# Tuning a nanobody against ENPP4

A catalytic threonine marks the site on ENPP4, a human ectonucleotide pyrophosphatase/phosphodiesterase, against which this nanobody was designed.

Target sequence: LPPKLLLVSFDGFRADYLKNYEFPHLQNFIKEGVLVEHVKNVFITKTFPNHYSIVTGLYEESHGIVANSMYDAVTKKHFSDSNDKDPFWWNEAVPIWVTNQLQENRSSAAAMWPGTDVPIHDTISSYFMNYNSSVSFEERLNNITMWLNNSNPPVTFATLYWEEPDASGHKYGPEDKENMSRVLKKIDDLIGDLVQRLKMLGLWENLNVIITSDHGMTQCSQDRLINLDSCIDHSYYTLIDLSPVAAILPKINRTEVYNKLKNCSPHMNVYLKEDIPNRFYYQHNDRIQPIILVADEGWTIVLNESSQKLGDHGYDNSLPSMHPFLAAHGPAFHKGYKHSTINIVDIYPMMCHILGLKPHPNNGTFGHTKCLLVDQWCI

Starting nanobody: EVQLVESGGGVVQPGRSLRLSCAASGFTFSRYAMHWVRQAPGKGLEWIGNIYHSGSTYYNPSLKSLVTISRDDSTNTLYLQMNSLRAEDTAIYYCARDYWGEPRTSFFDYWGKGTLVTVSS

This is the structural model for those sequences.
Amino acid sequence: LPPKLLLVSFDGFRADYLKNYEFPHLQNFIKEGVLVEHVKNVFITKTFPNHYSIVTGLYEESHGIVANSMYDAVTKKHFSDSNDKDPFWWNEAVPIWVTNQLQENRSSAAAMWPGTDVPIHDTISSYFMNYNSSVSFEERLNNITMWLNNSNPPVTFATLYWEEPDASGHKYGPEDKENMSRVLKKIDDLIGDLVQRLKMLGLWENLNVIITSDHGMTQCSQDRLINLDSCIDHSYYTLIDLSPVAAILPKINRTEVYNKLKNCSPHMNVYLKEDIPNRFYYQHNDRIQPIILVADEGWTIVLNESSQKLGDHGYDNSLPSMHPFLAAHGPAFHKGYKHSTINIVDIYPMMCHILGLKPHPNNGTFGHTKCLLVDQWCI
Amino acid sequence: EVQLVESGGGVVQPGRSLRLSCAASGFTFSRYAMHWVRQAPGKGLEWIGNIYHSGSTYYNPSLKSLVTISRDDSTNTLYLQMNSLRAEDTAIYYCARDYWGEPRTSFFDYWGKGTLVTVSS
Repeated sequence: LPPKLLLVSFDGFRADYLKNYEFPHLQNFIKEGVLVEHVKNVFITKTFPNHYSIVTGLYEESHGIVANSMYDAVTKKHFSDSNDKDPFWWNEAVPIWVTNQLQENRSSAAAMWPGTDVPIHDTISSYFMNYNSSVSFEERLNNITMWLNNSNPPVTFATLYWEEPDASGHKYGPEDKENMSRVLKKIDDLIGDLVQRLKMLGLWENLNVIITSDHGMTQCSQDRLINLDSCIDHSYYTLIDLSPVAAILPKINRTEVYNKLKNCSPHMNVYLKEDIPNRFYYQHNDRIQPIILVADEGWTIVLNESSQKLGDHGYDNSLPSMHPFLAAHGPAFHKGYKHSTINIVDIYPMMCHILGLKPHPNNGTFGHTKCLLVDQWCI
Repeated sequence: EVQLVESGGGVVQPGRSLRLSCAASGFTFSRYAMHWVRQAPGKGLEWIGNIYHSGSTYYNPSLKSLVTISRDDSTNTLYLQMNSLRAEDTAIYYCARDYWGEPRTSFFDYWGKGTLVTVSS
């Protein structure tokens, strides 16, 4: 039988939620599989870039989804959540579902994973759902399991995306124990439902399942605002993205804009594109604007207004609060093994190995994940 | 304070055209992307399209040939032109301000109260 893999993302699931809250169903999943306690994600630590990094193994500068809001000055194209379907944005890389379904006798399926409702290199997932946030987790799971059981050629790679706990993390902040406990209990129940459904359909024993996330969440406050309009007249630039990494397209001389911004706040770093720290791997793409502003953790860049966010992400990827986790179960994985850290780009070559696919050139290191796999020598 | 006020709704016969307006105040209108969204009776919200500060427009593919969005930054006004109206276009039409928010969990931060369009003989 061909190997099968289901990749599940719960958006905004901060790694230390696992130790600070109760997850009986997820803990049972981990006990019979593997856990990676911290996944070091890519900068910027935002949703679209990190979901695409998982499925391409590439840093954002290489796969071209460099932020949740982008602008291309040559084509005058805009990218955002409401306008994310132009293949132009996605075509700088080849995601794993495309590589998978181009194999003889294989299909891919998707329930809401970013990019899966877009034809990338003229190829769209064999089975997919157009994104719609009002579709329940149960319906997403029903579609995925139906496709895994009933498709010809068989679905060997499937993705499933859920918006929580990211939505609630923004609304309440990660320090709101009462609300976050309620939200995280619901997510644990969904994980229990997932496992039970796979068992009832006879899929559980032969399906590899990865549960992961794109980023964490940090607490914000009305006491930690950076008022951009206090530092620079809005007529001097076009704002492409705001917080916590602002993307600044100068309308006047770039050096003049930089000089107006560089002393705006001690809680914000201002970078000319060529001065962005090398450790971010965030420089070599035309979609990265000439100036970026990077707020310190927990600080919010605003436009002379108060902020409505109580939690946020997008900060420096060295911050533990920005890191998600990874758990996995299935015939490819050891049982009861814990691993401390991998890079998010390492997930791609591991998935390619499990599926028997030749990976495209990428930034991941297979050696970082081989200890998770039963078929690898872990030394 | 941020305010968005839609106008131009009413009863209109099938096949006719209608232009809706949204008057904006309390913010620098010219720097924000703006959206139109509608809700038919008993249905969920349906995104119609948007317009960026640059004038670039994007539309729901199912409505693309039927609608045009424009803006006048000198009067802080957003427009929705609807052509060849059908009974299924009966809905409350809202304008909304885009905010540089999170995908999949982003909400427009301010909405108008809506204007009712009824398409009937």

All structures and binding effects described here were computed, not measured. Numbering runs sequentially along each chain, without an antibody scheme.

In the starting model, the binder's third binding loop, CDR3, placed P103 against that threonine, target T47, and its neighbour F48. CDR2 lay along target H78, and CDR1 reached target D229.

## 1. P103A+S106E

Carrying P103A+S106E, the binder was predicted to bind much like the starting design, which was retained. In CDR3, alanine kept proline's contacts with target T47, F48 and N68 but no longer reached D81. Binder position 106, previously without a steady partner, only grazed target H170 and K309, so the added charge apparently found little to do.

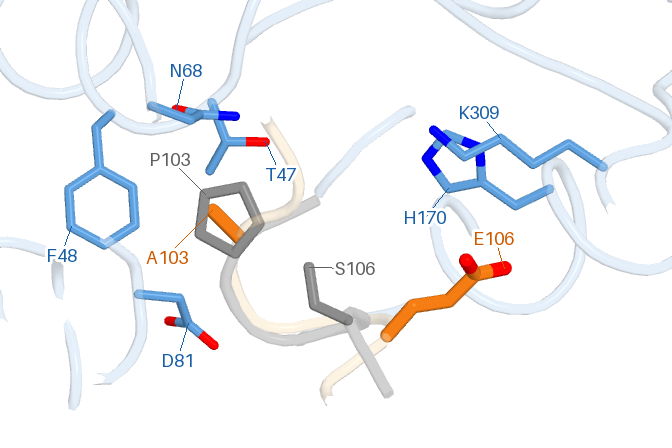
P103A+S106E, with old side chains gray, new ones orange, and target residues including T47, F48, H170 and K309 blue. Each close-up shows one of several predicted models, with close polar atoms joined by dashes; the description keeps to bonds found in a majority of the models.

## 2. P103A+T105G

The computed outcome of P103A+T105G was no real change in binding, and the starting design stayed. Alanine met the same target residues as proline. Glycine gave up threonine's hydrogen bond to target D166 and its packing against D166 and A167, which suggests that these contacts were dispensable or offset elsewhere.

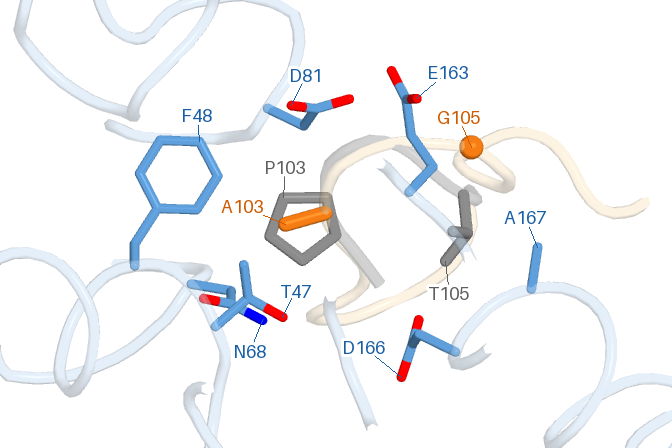
P103A+T105G beside target T47, F48, D166 and A167.

## 3. P103A+T105E

With P103A+T105E in place, the target was predicted to be engaged slightly better, making this the best design so far. Binder E105 rested against target A167 but lost the hydrogen bond to D166 and approached the like-charged E163. Target K46 exchanged a salt bridge with binder E102 for a hydrogen bond to the backbone of binder G101. That bond had also appeared in the earlier trials, so the contacts do not explain the gain.

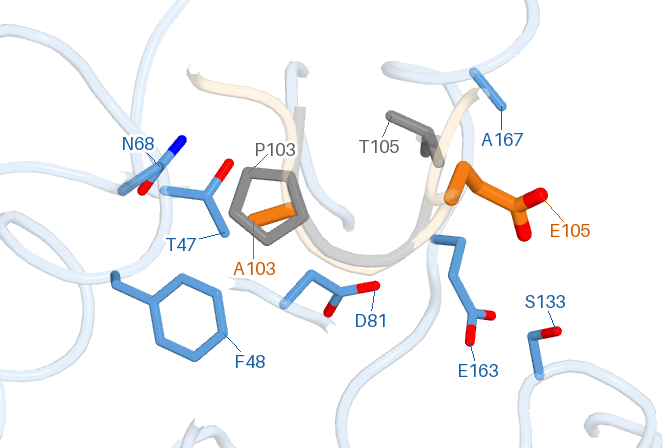
P103A+T105E beside target T47, F48, E163 and A167.

## 4. A33S+E105T

The predicted affinity of the A33S+E105T variant came out behind the best design so far, and both mutations were dropped. Neither alanine nor serine at CDR1 position 33 held a steady target contact. The restored binder T105 moved away from target E163 and A167, only brushing D166 and H170. Looser packing may have mattered, but the mutations' effects cannot be separated.

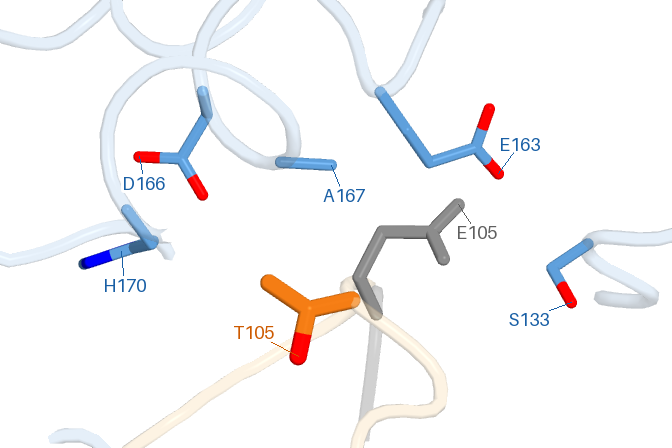
E105T beside target E163, D166, A167 and H170.

## 5. E105T+F108M+Y110V

Carrying E105T+F108M+Y110V, the binder was expected to bind like the best design so far, which stood. Binder T105 now leaned on target E163. Farther along CDR3, position 108 had no lasting target contact with either side chain, and valine at 110 skimmed target Q308 much as tyrosine had. Both aromatic rings seemed peripheral in this design.

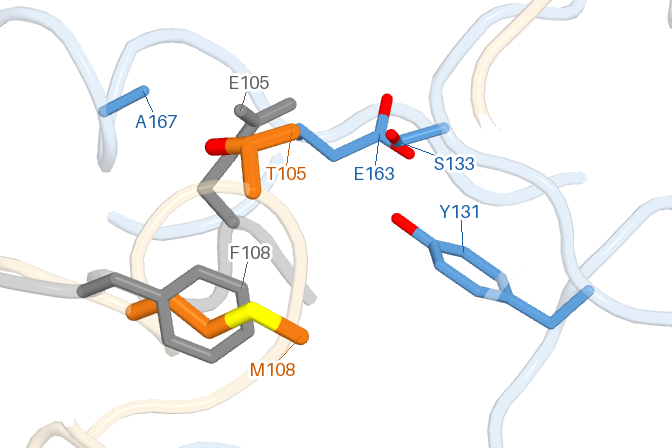
E105T+F108M near target Y131, S133, E163 and A167.

## 6. S30N+E105T

The modelled outcome of S30N+E105T was a loss of binding, so the pair was discarded. CDR1 position 30 had no steady partner before or after, while binder T105 settled against target D166 and A167. A hydrogen bond between binder N50 and target S82 disappeared, but the contacts at the mutated positions offer no clear explanation.

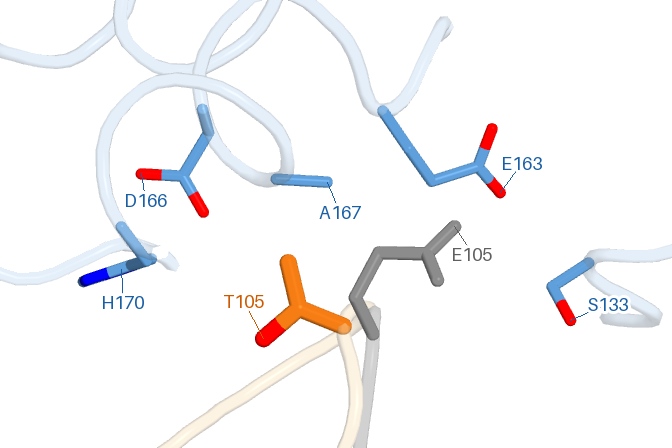
E105T among target S133, E163, D166 and A167.

## 7. Y52H+E105T

With Y52H+E105T in place, predicted engagement was slightly worse, and the best design so far remained. In CDR2, histidine preserved tyrosine's packing against target H78 but lacked its hydrogen bond to S80, plausibly because it is shorter. Binder S54 and Y58 also lost contacts with target H78, and binder T105 made only glancing contact with target D166 and A167.

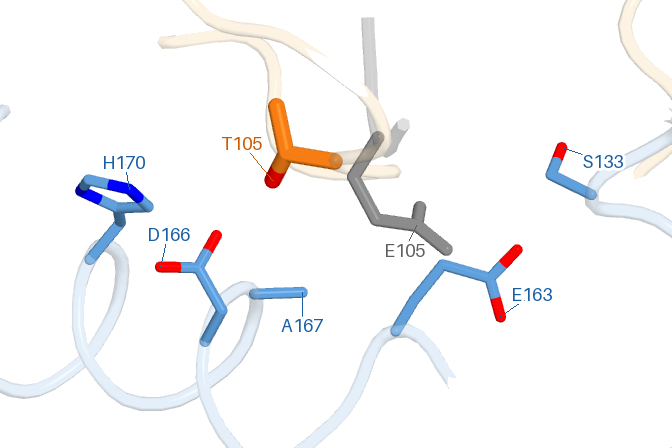
E105T with target E163, D166, A167 and H170.

## 8. N50Y+E105T

Set against the best design so far, the computed affinity of N50Y+E105T fell far behind, and the variant was rejected. In CDR2, tyrosine replaced asparagine's hydrogen bond to target S82 with packing there and a hydrogen bond to target S80. Meanwhile, binder Y52 lost its own bond to S80, and binder S54 its bond to target H78. The larger ring may have disrupted its neighbours, although binder T105, loosely placed by target D166 and A167, could share the blame.

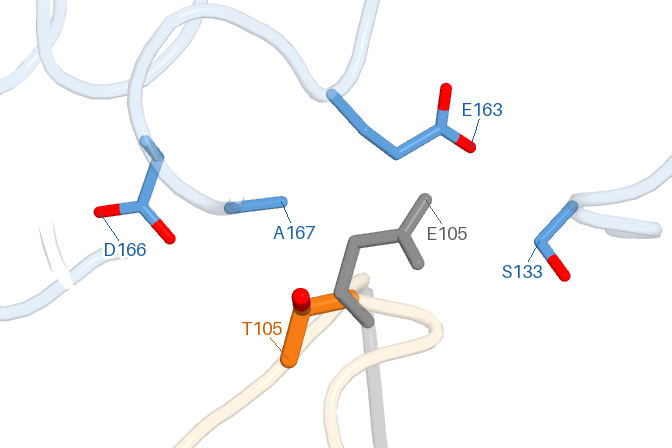
E105T near target S133, E163, D166 and A167.

## 9. A33W+R97K+E105T

Carrying A33W+R97K+E105T, the binder was predicted to bind slightly better and became the best design so far. The CDR1 tryptophan reached target S80, which alanine had not. At the base of CDR3, lysine lost arginine's salt bridge to target E305, and binder T105 scarcely met target D166 and A167. New packing around target S80, which also involved binder Y52, may have outweighed the losses.

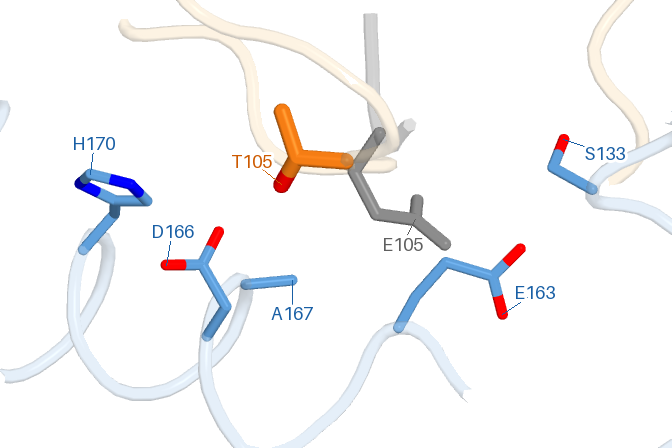
E105T alongside target E163, D166, A167 and H170.

## 10. R104L

The predicted outcome of R104L was a large loss of binding, so arginine stayed. This CDR3 residue had lain against target F48, Y131 and Y161 while forming salt bridges with target D81 and D84. Leucine kept the aromatic contacts and the backbone hydrogen bond to D81, but could not pair with the acids. Binder Y52 also let go of target S80. As the only mutation, R104L accounts for the loss, suggesting that this pocket needs positive charge as well as hydrocarbon.

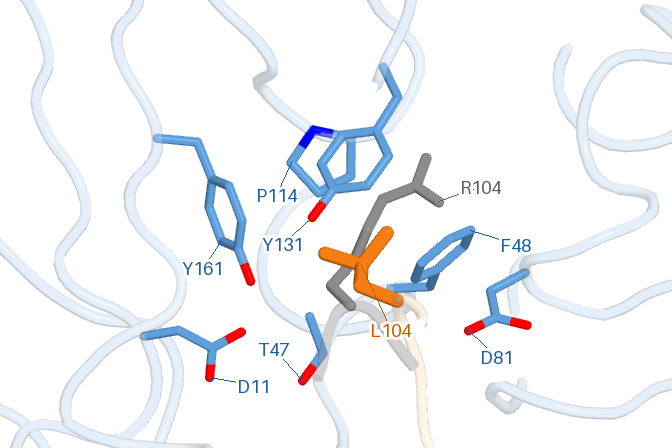
R104L among target F48, D81, Y131 and Y161.

## 11. S54D+K97R+Y99I

With S54D+K97R+Y99I in place, the target was engaged better in the model, and all three mutations were carried forward. In CDR2, aspartate formed a hydrogen bond to target H78, where serine had lost its hold. Binder R97 recovered the salt bridge to target E305, while isoleucine at CDR3 position 99 surrendered tyrosine's contact with target K309. The polar links are plausible contributors, but the binder also shifted on the target, and no single mutation can take the credit.

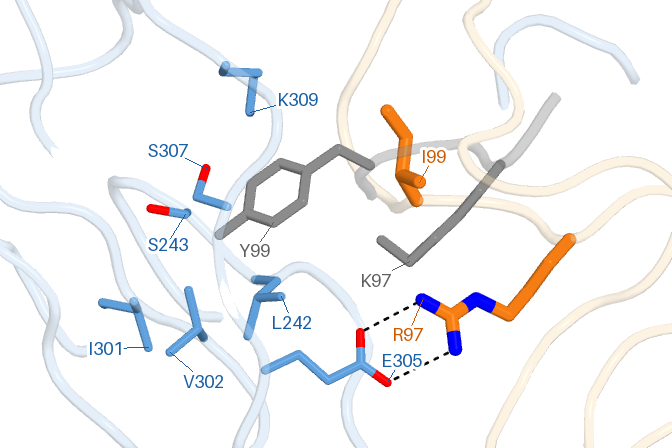
K97R+Y99I near target L242, E305 and K309.

## 12. T28Y+Y52H+D54H+Y58N

The expected affinity of T28Y+Y52H+D54H+Y58N came out far behind the best design so far, and none of the mutations was kept. In CDR1, Y28 gained contacts with target D229 and L303. In CDR2, H52 hydrogen-bonded to target H78 instead of S80, H54 hardly reached H78, and N58 left target H78 and N83 for S82. The binder moved, and its framework W47 lost touch with target S82. The new contacts apparently could not replace the previous CDR2 arrangement.

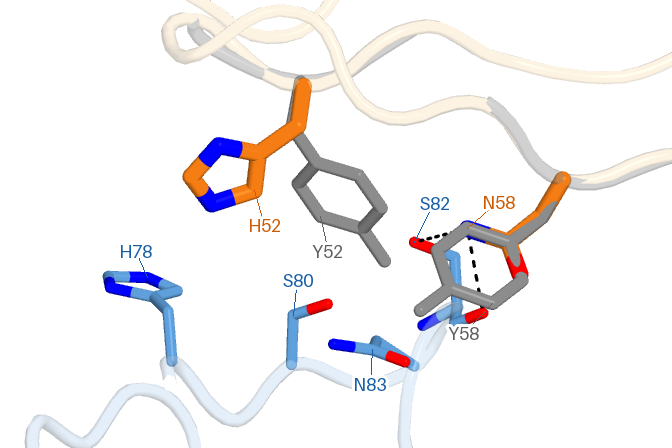
Y52H+Y58N beside target H78, S80, S82 and N83, with the old binder laid onto the new pose.

## 13. W33A+G55D+D98E+F107A

Carrying W33A+G55D+D98E+F107A, the binder was computed to bind slightly better, giving a new best design so far. Binder W33 had retained only faint contacts, so alanine probably sacrificed little. In CDR2, D55 found no steady partner. In CDR3, E98 newly grazed target S80, and A107 sat against target D81, whereas phenylalanine had merely brushed A167. New hydrogen bonds from binder W100 to the target L239 backbone, and from the binder G101 backbone to target D241, suggest an indirect benefit.

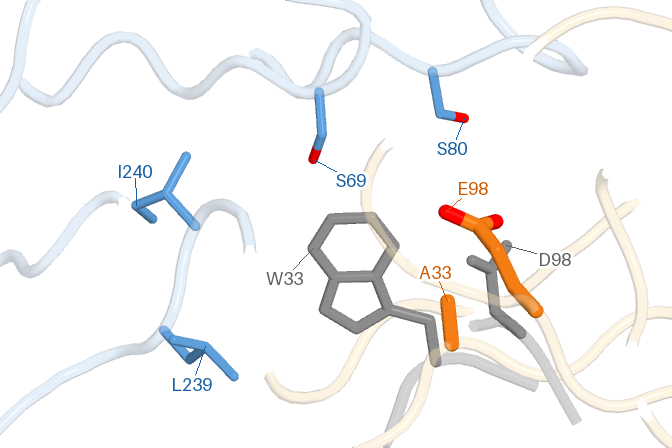
W33A+D98E near target S69, S80, L239 and I240.

## 14. S56E+E98Q+A107H

The predicted outcome of S56E+E98Q+A107H was a slight gain in binding, and the mutations were kept. In CDR2, glutamate lay against target H78, which serine had only skimmed. Binder Q98 remained marginal near target S80, while binder H107 kept the contact with target D81 and added a hydrogen bond to S82. Binder N50 and Y52 gained contacts with target N83, so fuller coverage of this polar stretch may explain the gain.

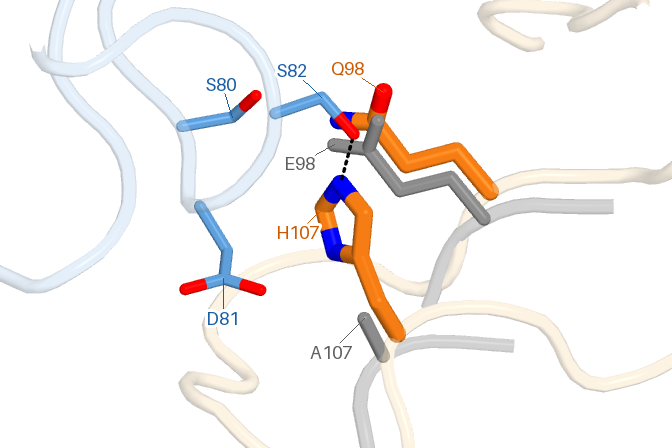
E98Q+A107H beside target S80, D81 and S82.

## What this target wants from a binder

The overall best design came from trial 14. It differed from the start by S54D+G55D+S56E+D98Q+Y99I+P103A+F107H and was predicted to bind far better.

Final sequence: EVQLVESGGGVVQPGRSLRLSCAASGFTFSRYAMHWVRQAPGKGLEWIGNIYHDDETYYNPSLKSLVTISRDDSTNTLYLQMNSLRAEDTAIYYCARQIWGEARTSHFDYWGKGTLVTVSS

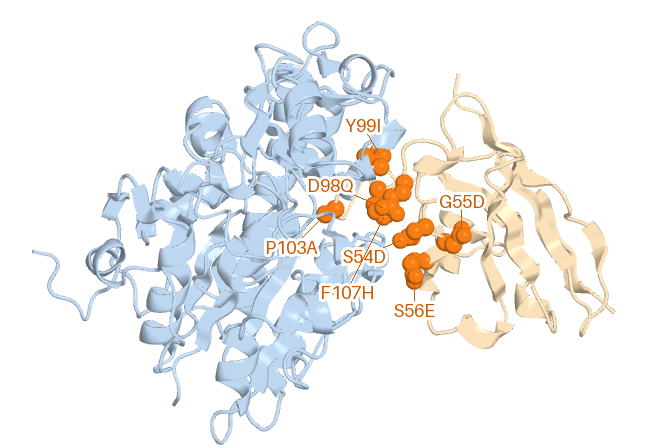
The final complex, with the target pale blue, the binder pale orange, and side chains that differ from the start as orange spheres.

The predictions most clearly favor arginine at binder position 104, where it meets the target's aromatic F48, Y131 and Y161 and acidic D81 and D84. The favored design also placed binder W100 along target L239 to L242 and paired binder R31 and R97 with target D229 and E305, respectively, although W100 and R31 were never varied.

Along target H78 to N83, the predictions favor binder tyrosines at 52 and 58, compact hydrogen-bonding residues at 50 and 54, glutamate at 56 and histidine at 107. These preferences are less certain because they came from combined mutations. Alanine sufficed at binder position 103, and 105 tolerated several side chains. The models argue against swapping the charge at 104 for a purely hydrophobic side chain and, more tentatively, against a bulky ring at 50 or shorter replacements for the CDR2 tyrosines.